User: I have a 64-residue minibinder against a coenzyme Q-binding protein COQ10 START domain-containing protein.

Target: MEYNIVTVWHIEAPLETVYELISQSLNWPQWWCNVKSVEEIAPGDTKGIGNIRRYTWQGVLPYRLIFDICVTHIEPQVVIEGIVSGDLEGYGRWSFSSHETMTIVRYEWLVRTTSFWMNLLELFAYPLIKWNHNLVMRQGGKALAHKLNSRLIQVAHYSR

Starting design: NEIERLIKMLEFKYQIFLGLLDIPFNAIDNSEDAHDDDVRDFVKDVQRTIRRYRAIRAYLKSLL

This is the structural model for those sequences.
Amino acid sequence: MEYNIVTVWHIEAPLETVYELISQSLNWPQWWCNVKSVEEIAPGDTKGIGNIRRYTWQGVLPYRLIFDICVTHIEPQVVIEGIVSGDLEGYGRWSFSSHETMTIVRYEWLVRTTSFWMNLLELFAYPLIKWNHNLVMRQGGKALAHKLNSRLIQVAHYSR
Amino acid sequence: NEIERLIKMLEFKYQIFLGLLDIPFNAIDNSEDAHDDDVRDFVKDVQRTIRRYRAIRAYLKSLL
């Protein structure tokens, strides 16, 4: 089952500060309660390309997602993108821009589940996994703003 | 009978799905952060899933 979800955060904080917090994903478990752990598997080159980090995610539903993200492209304060593998496979992309006093963070998440054992369960999994993803991202945006002593002005989700 | 096994498996997974729905709905009821658009989209997805379940189940029963 494929999931094509874009999340947009509007955060009343400087772009540089927002970018630093998101790019330092090893620290996410300290403030983003749905991220249970992040482990560095490979450091990548001097620009961070080829960096591999393993994420353990859990929303409110009684399951965990474990996946690796290999960074394929970085433009500091503009974009971070990578290839997803593990319990999910596909692509993820963080994009950053500013508008007036806000930083606009856009997260593109194009993945599919790799679990073969979920044949008939795939019918029932879609609404739950999609809702769980959107919850985790909404809670992440709130936690980020809270950590920066700033405001989360808006969260929007778009699905294909 | 393979078809009967598939029907029982489908019905079991459906009951698990219904039980898991309590978690999102309780979170929506208890959260001031529940956004109307997110709730509306979730309800639509659930309704579509139930319709698909009923159609698949009916088809499998027709093969008995």
């Amino acid at each position: 089952m494929e999931y094509n979800i874009v999340t947009v955060w509007h955060i009343e904080a400087p772009l540089e500060t927002v970018y630093e917090l998101i790019s330092q994903s090893l620290n996410w478990p300290q403030w983003w309660c749905n991220v249970k752990s992040v482990e560095e598997i490979a450091p990548g080159d001097t620009k961070g390309i080829g960096n591999i980090r393993r994420y353990t995610w859990q929303g409110v539903l009684p399951y965990r997602l474990i996946f690796d993200i290999c960074v394929t492209h970085i433009e500091p304060q503009v974009v971070i993108e990578g290839i997803v593998s593990g319990d999910l496979e596909g692509y993820g992309r963080w994009s950053f821009s500013s508008h007036e006093t806000m930083t606009i963070v856009r997260y593109e998440w194009l993945v599919r589940t790799t679990s073969f054992w979920m044949n008939l369960l795939e019918l029932f999994a879609y609404p739950l996994i999609k809702w769980n993803h959107n919850l985790v991202m909404r809670q992440g945006g709130k936690a980020l703003a809270h950590k920066l002593n700033s405001r989360l002005i808006q969260v929007a989700h778009y699905s294909r | 009978n393979e078809i009967e096994r598939l029907i029982k498996m489908l019905e079991f997974k459906y009951q698990i799905f219904l039980g898991l729905l309590d978690i999102p709905f309780n979170a929506i009821d208890n959260s001031e952060d529940a956004h109307d658009d997110d709730v509306r989209d979730f309800v639509k997805d659930v309704q579509r899933t139930i319709r698909r379940y009923r159609a698949i189940r009916a088809y499998l029963k027709s093969l008995l």

How does the binder sit?

Model: Every structure and binding effect here is computed rather than measured. The binder's two helices cover a largely hydrophobic patch. Its L10, K13, Y14, F17, T49 and Y53 surround target F124, while its P24, A27 and F42 meet target W131. Binder D33, D38 and D45 form salt bridges with target K142, R138 and K130, respectively.

User: How does binding shift, if at all, with Y53V?

Model: It is predicted to shift downward, so Y53 stays. Valine still touches target F124, but probably covers it less fully than an aromatic ring does. Binder P24 also loses contact with target L61.

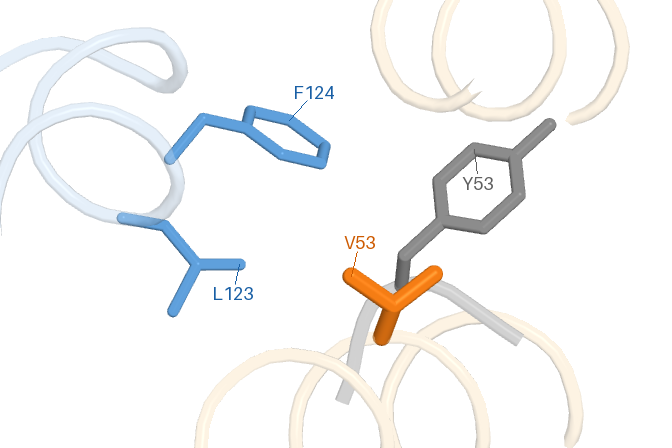
Y53V beside target L123 and F124, with the old side chain gray, the new one orange and target residues blue. Only one of the repeated predictions is pictured each time, with dashes for its possible hydrogen bonds; the discussion ignores those that don't recur across predictions.

User: What is the expected outcome of F17Y, D33I and D38H together?

Model: Probably greatly diminished binding, with no reliable placement predicted, so the starting design stands. The mutant adds a hydroxyl where binder F17 meets target F124, P127 and L128, and removes the acids paired with target K142 and R138. Any of these could hurt.

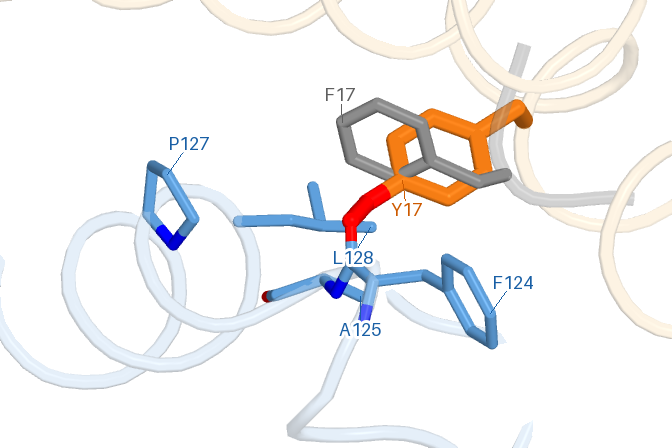
F17Y beside target F124, P127 and L128.

User: Does Y14A weaken binding?

Model: Yes, the predicted loss is large, so Y14 stays. The tyrosine rests against target F124, and with only a methyl group there, the binder finds no convincing fit. The ring seems to be an important part of the enclosure around F124.

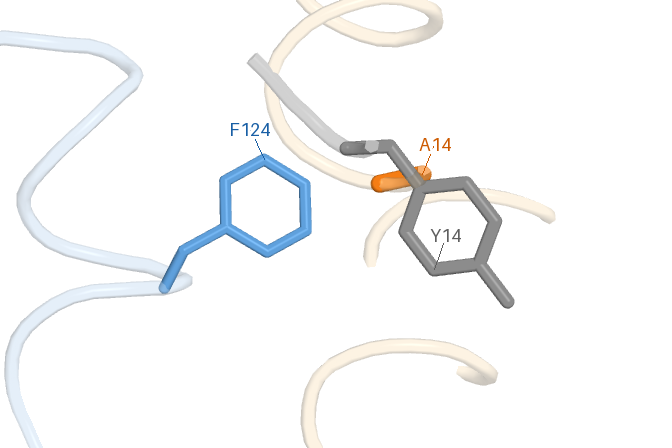
Y14A overlaid on the earlier design's pose, beside target F124.

User: Can you tell me how binding shifts with A27F?

Model: It shifts upward in the prediction, making this the best design so far. Alanine reaches only target W131, whereas phenylalanine also reaches V60 and L135, apparently filling vacant hydrophobic space.

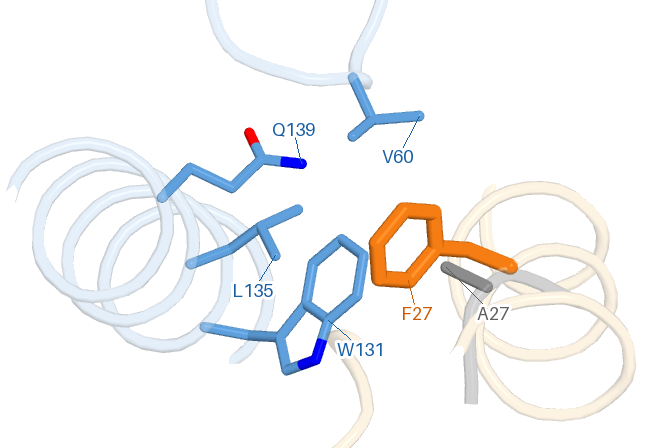
A27F beside target V60, W131 and L135.

User: With F27 in place, what should I expect from F17Y, D45Y and V46I?

Model: Much weaker predicted binding, with no dependable pose, so none is kept. Binder F17 again gains a hydroxyl in nonpolar surroundings, D45 gives up the charge that pairs with target K130, and V46, which only grazes target P127, grows bulkier. Their effects cannot be separated.

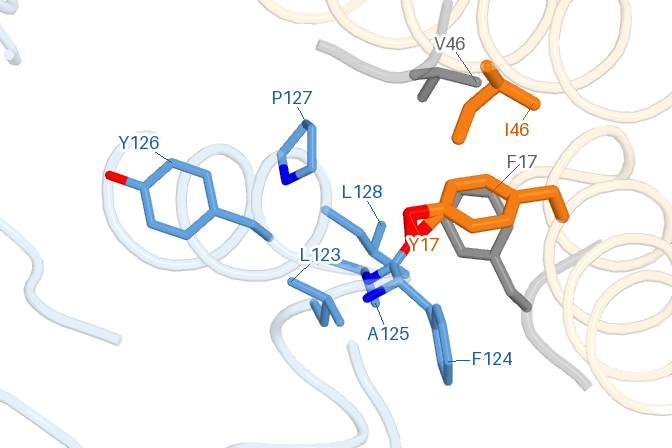
F17Y and V46I beside target F124, P127 and L128.

User: Does combining L10Y, F17L and L20R weaken binding?

Model: Yes, severely in the model, which cannot place this mutant with confidence, so it is dropped. Binder L10 and F17 normally touch target F124, and F17 and L20 touch target L128. Reshaping that cluster and putting a charge beside a leucine are both plausible causes.

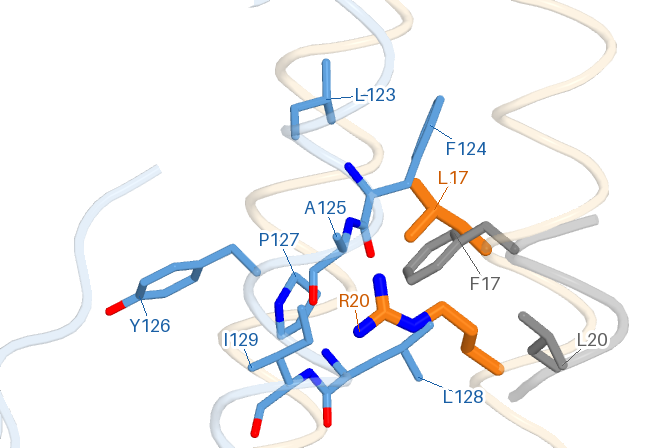
F17L and L20R overlaid on the earlier design's pose, beside target F124, P127 and L128.

User: Which way, if any, does L6R move binding?

Model: Predicted binding moves sharply upward, so L6R joins A27F in the best design so far. Neither leucine nor arginine here contacts the target consistently. Elsewhere, binder K13 gains a salt bridge with target E122, and binder I16 and D45 settle against target L121 and K130, respectively. The effect looks indirect, and the contacts don't show how it arises.

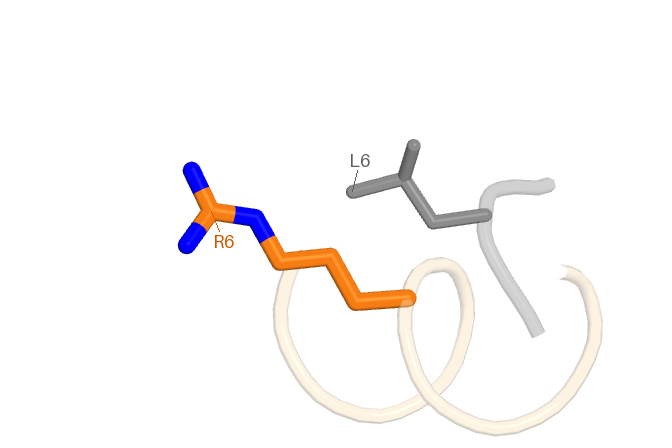
L6R on the binder, with no target residue near enough to draw.

User: What is the likely outcome of I16V?

Model: Binding is expected to stay about the same, and I16 is retained. Valine is one carbon smaller but still reaches target L121, so either branched side chain seems sufficient.

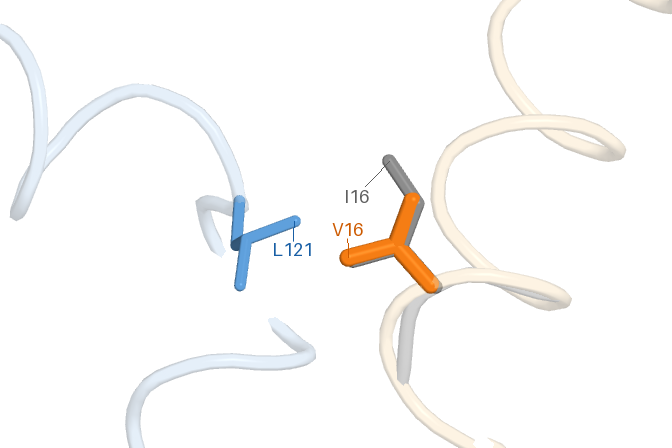
I16V beside target L121.

User: Does K13M weaken binding?

Model: Yes, the computed drop is large and the pose uncertain, so K13 stays. The lysine lies against target L121 and F124, hydrogen-bonds to the L120 backbone and pairs with E122. Methionine can mimic its hydrocarbon stem but not its charged tip, which is probably the costly loss.

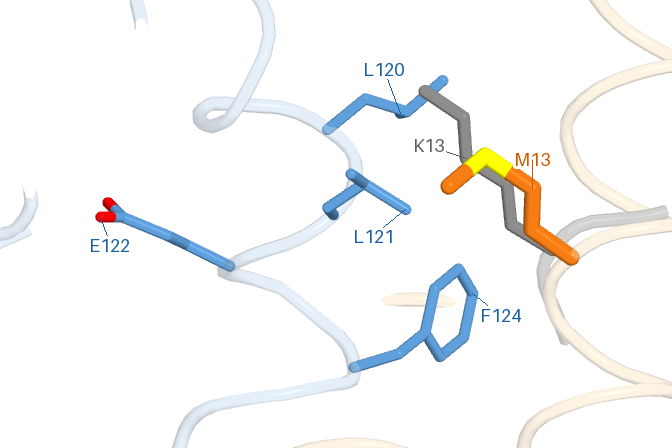
K13M beside target L120, L121, E122 and F124.

User: How does binding shift with F27I?

Model: Downward, by prediction, so F27 stays. Isoleucine keeps target V60 and W131 but misses L135, and a new contact between binder I28 and target W131 doesn't make up the difference. As the comparison with alanine also suggests, reach seems to matter here.

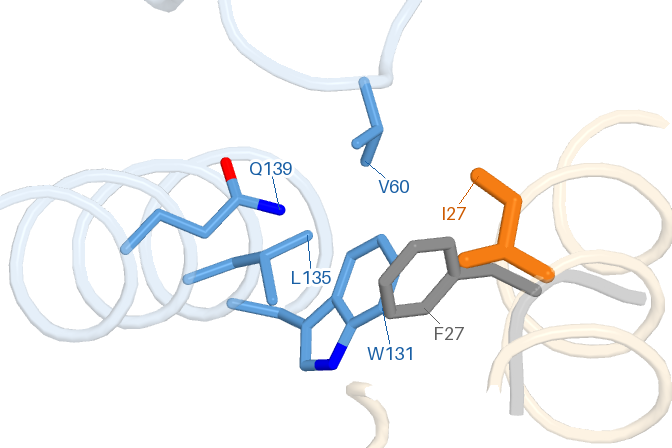
F27I beside target V60, W131 and L135.

User: What is the expected outcome of D38E?

Model: Probably unchanged binding in the model, so D38 remains. Glutamate preserves the salt bridge with target R138 and extends to hydrogen-bond with target H157. That bond brings no clear gain, perhaps because a longer side chain costs more to hold still.

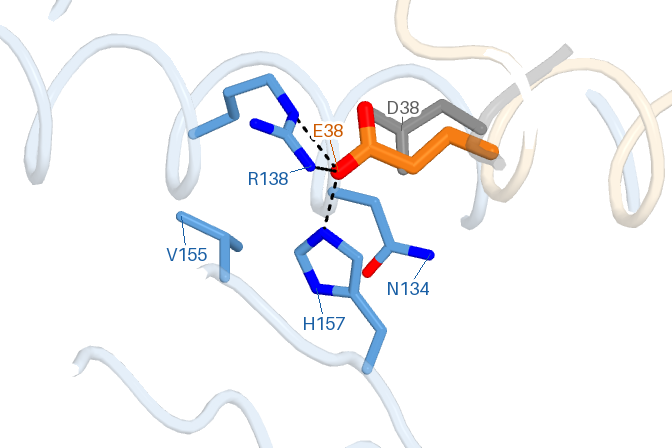
D38E beside target R138 and H157.

User: Does I50K weaken binding?

Model: No, predicted binding looks unaffected, and I50 stays. Neither side chain has a lasting contact with the target, which may be why this spot on the second helix tolerates a charge.

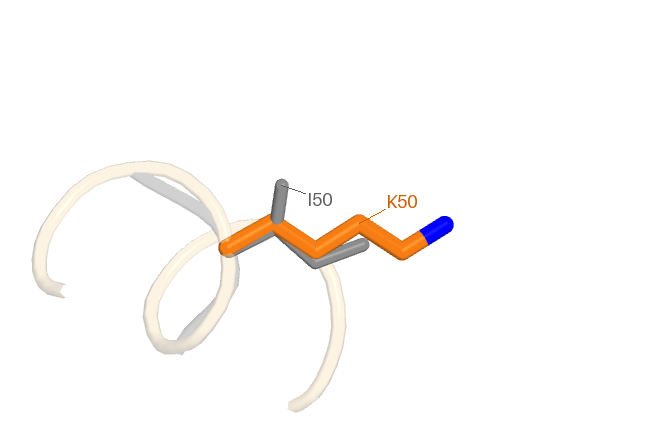
I50K on the binder, with no target residue near enough to draw.

User: Does binding shift at all with H35D?

Model: No appreciable shift is predicted, so H35 remains. This loop histidine leans on target R138, and aspartate adds a salt bridge to it. Binder D38 already pairs with that arginine, so a second acid may have little to offer.

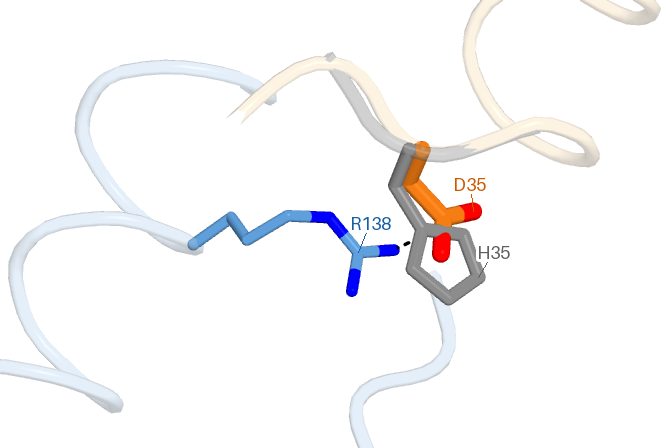
H35D beside target R138.

User: What should I expect from D33E?

Model: About the same predicted binding, so D33 stays. The longer acid trades a salt bridge with target K142 for a hydrogen bond to target Q139, apparently an even exchange for this loop.

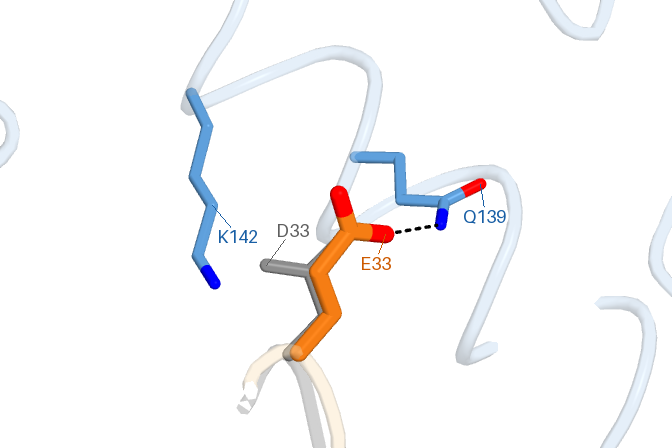
D33E beside target Q139 and K142.

User: Does K13Y weaken binding?

Model: Yes, it is predicted to weaken it greatly, and lysine is kept. Tyrosine touches target L120, L121 and F124 but loses the backbone hydrogen bond and the E122 salt bridge, while binder I16 parts from target L121. Together with K13M, this suggests that packing alone cannot replace lysine's polar contacts.

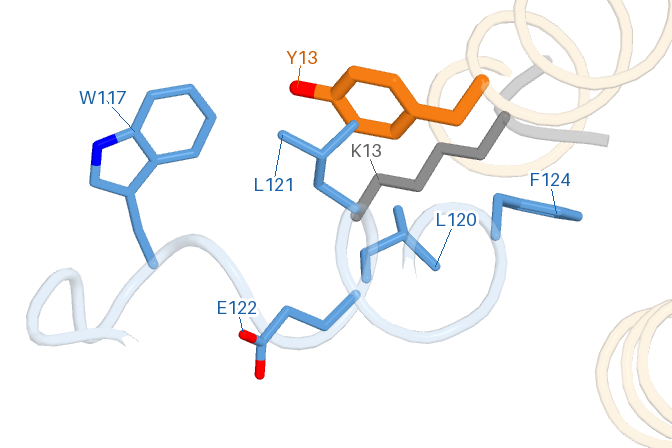
K13Y beside target L120, L121, E122 and F124.

User: How does binding shift, if at all, with P24A?

Model: It is predicted to hold roughly level, so P24 stays. Alanine keeps target W131 but lets go of L61 and L128, and binder D45 no longer lies against target K130. Meanwhile, binder K13, L20 and I28 pick up contacts with target L120, P62 and W131, respectively, which may offset the losses.

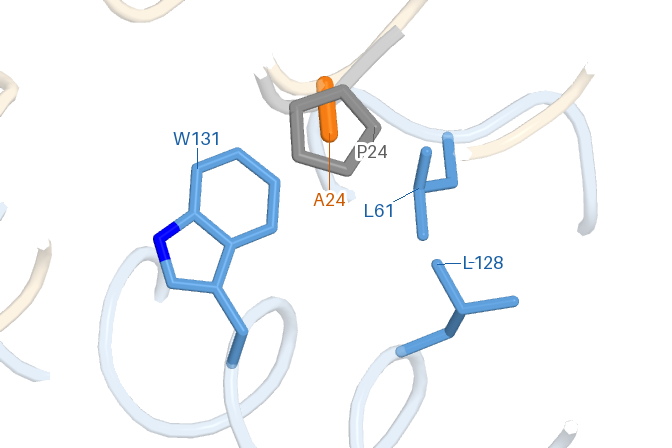
P24A beside target L61, L128 and W131.

User: What is the expected outcome of D36P, V39T and A58S together?

Model: Improved binding is predicted, and this mutant becomes the best design so far. All three lie in the binder's second helix, without persistent target contact before or after, so the contacts don't explain the gain. Proline may steady the start of that helix, but no single substitution can be credited.

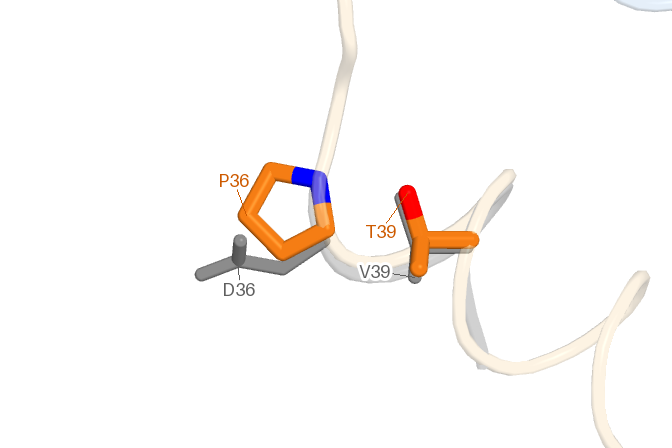
D36P and V39T on the binder, with no target residue near enough to draw.

User: Which design comes out best overall?

Model: The one carrying L6R, A27F, D36P, V39T and A58S. It is predicted to bind far better than the starting design, with a confidently modelled interface.

Final design: NEIERRIKMLEFKYQIFLGLLDIPFNFIDNSEDAHPDDTRDFVKDVQRTIRRYRAIRSYLKSLL

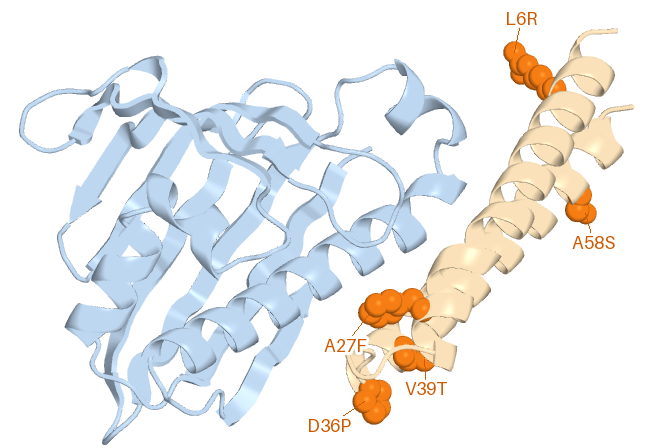
The whole final complex, with the target pale blue, the binder pale orange and the side chains that differ from the start as orange spheres.

User: What does this target want from a binder?

Model: The predictions favor close hydrophobic packing around two target rings. Binder L10, K13, Y14, F17, T49 and Y53 enclose target F124, with tyrosine preferred over the smaller side chains tried at 14 and 53. Binder P24, F27 and F42 cover target W131, and position 27 does best with a large aromatic group that also spans target V60 and L135.

Among the polar contacts, they favor lysine at binder position 13, where it reaches target E122 and the L120 backbone. Acids at binder 33, 38 and 45 face target K142, R138 and K130, though lengthening those at 33 or 38, or adding another at 35, brings no predicted gain. Away from the interface, arginine at binder position 6 and the combination of P36, T39 and S58 are favored, for reasons the contacts leave open.

The predictions argue against shrinking binder Y14, F27 or Y53, or swapping K13 for an uncharged hydrophobic side chain. Binder F17 also calls for caution: every mutant that alters it is predicted to bind far worse, although each carries other substitutions too.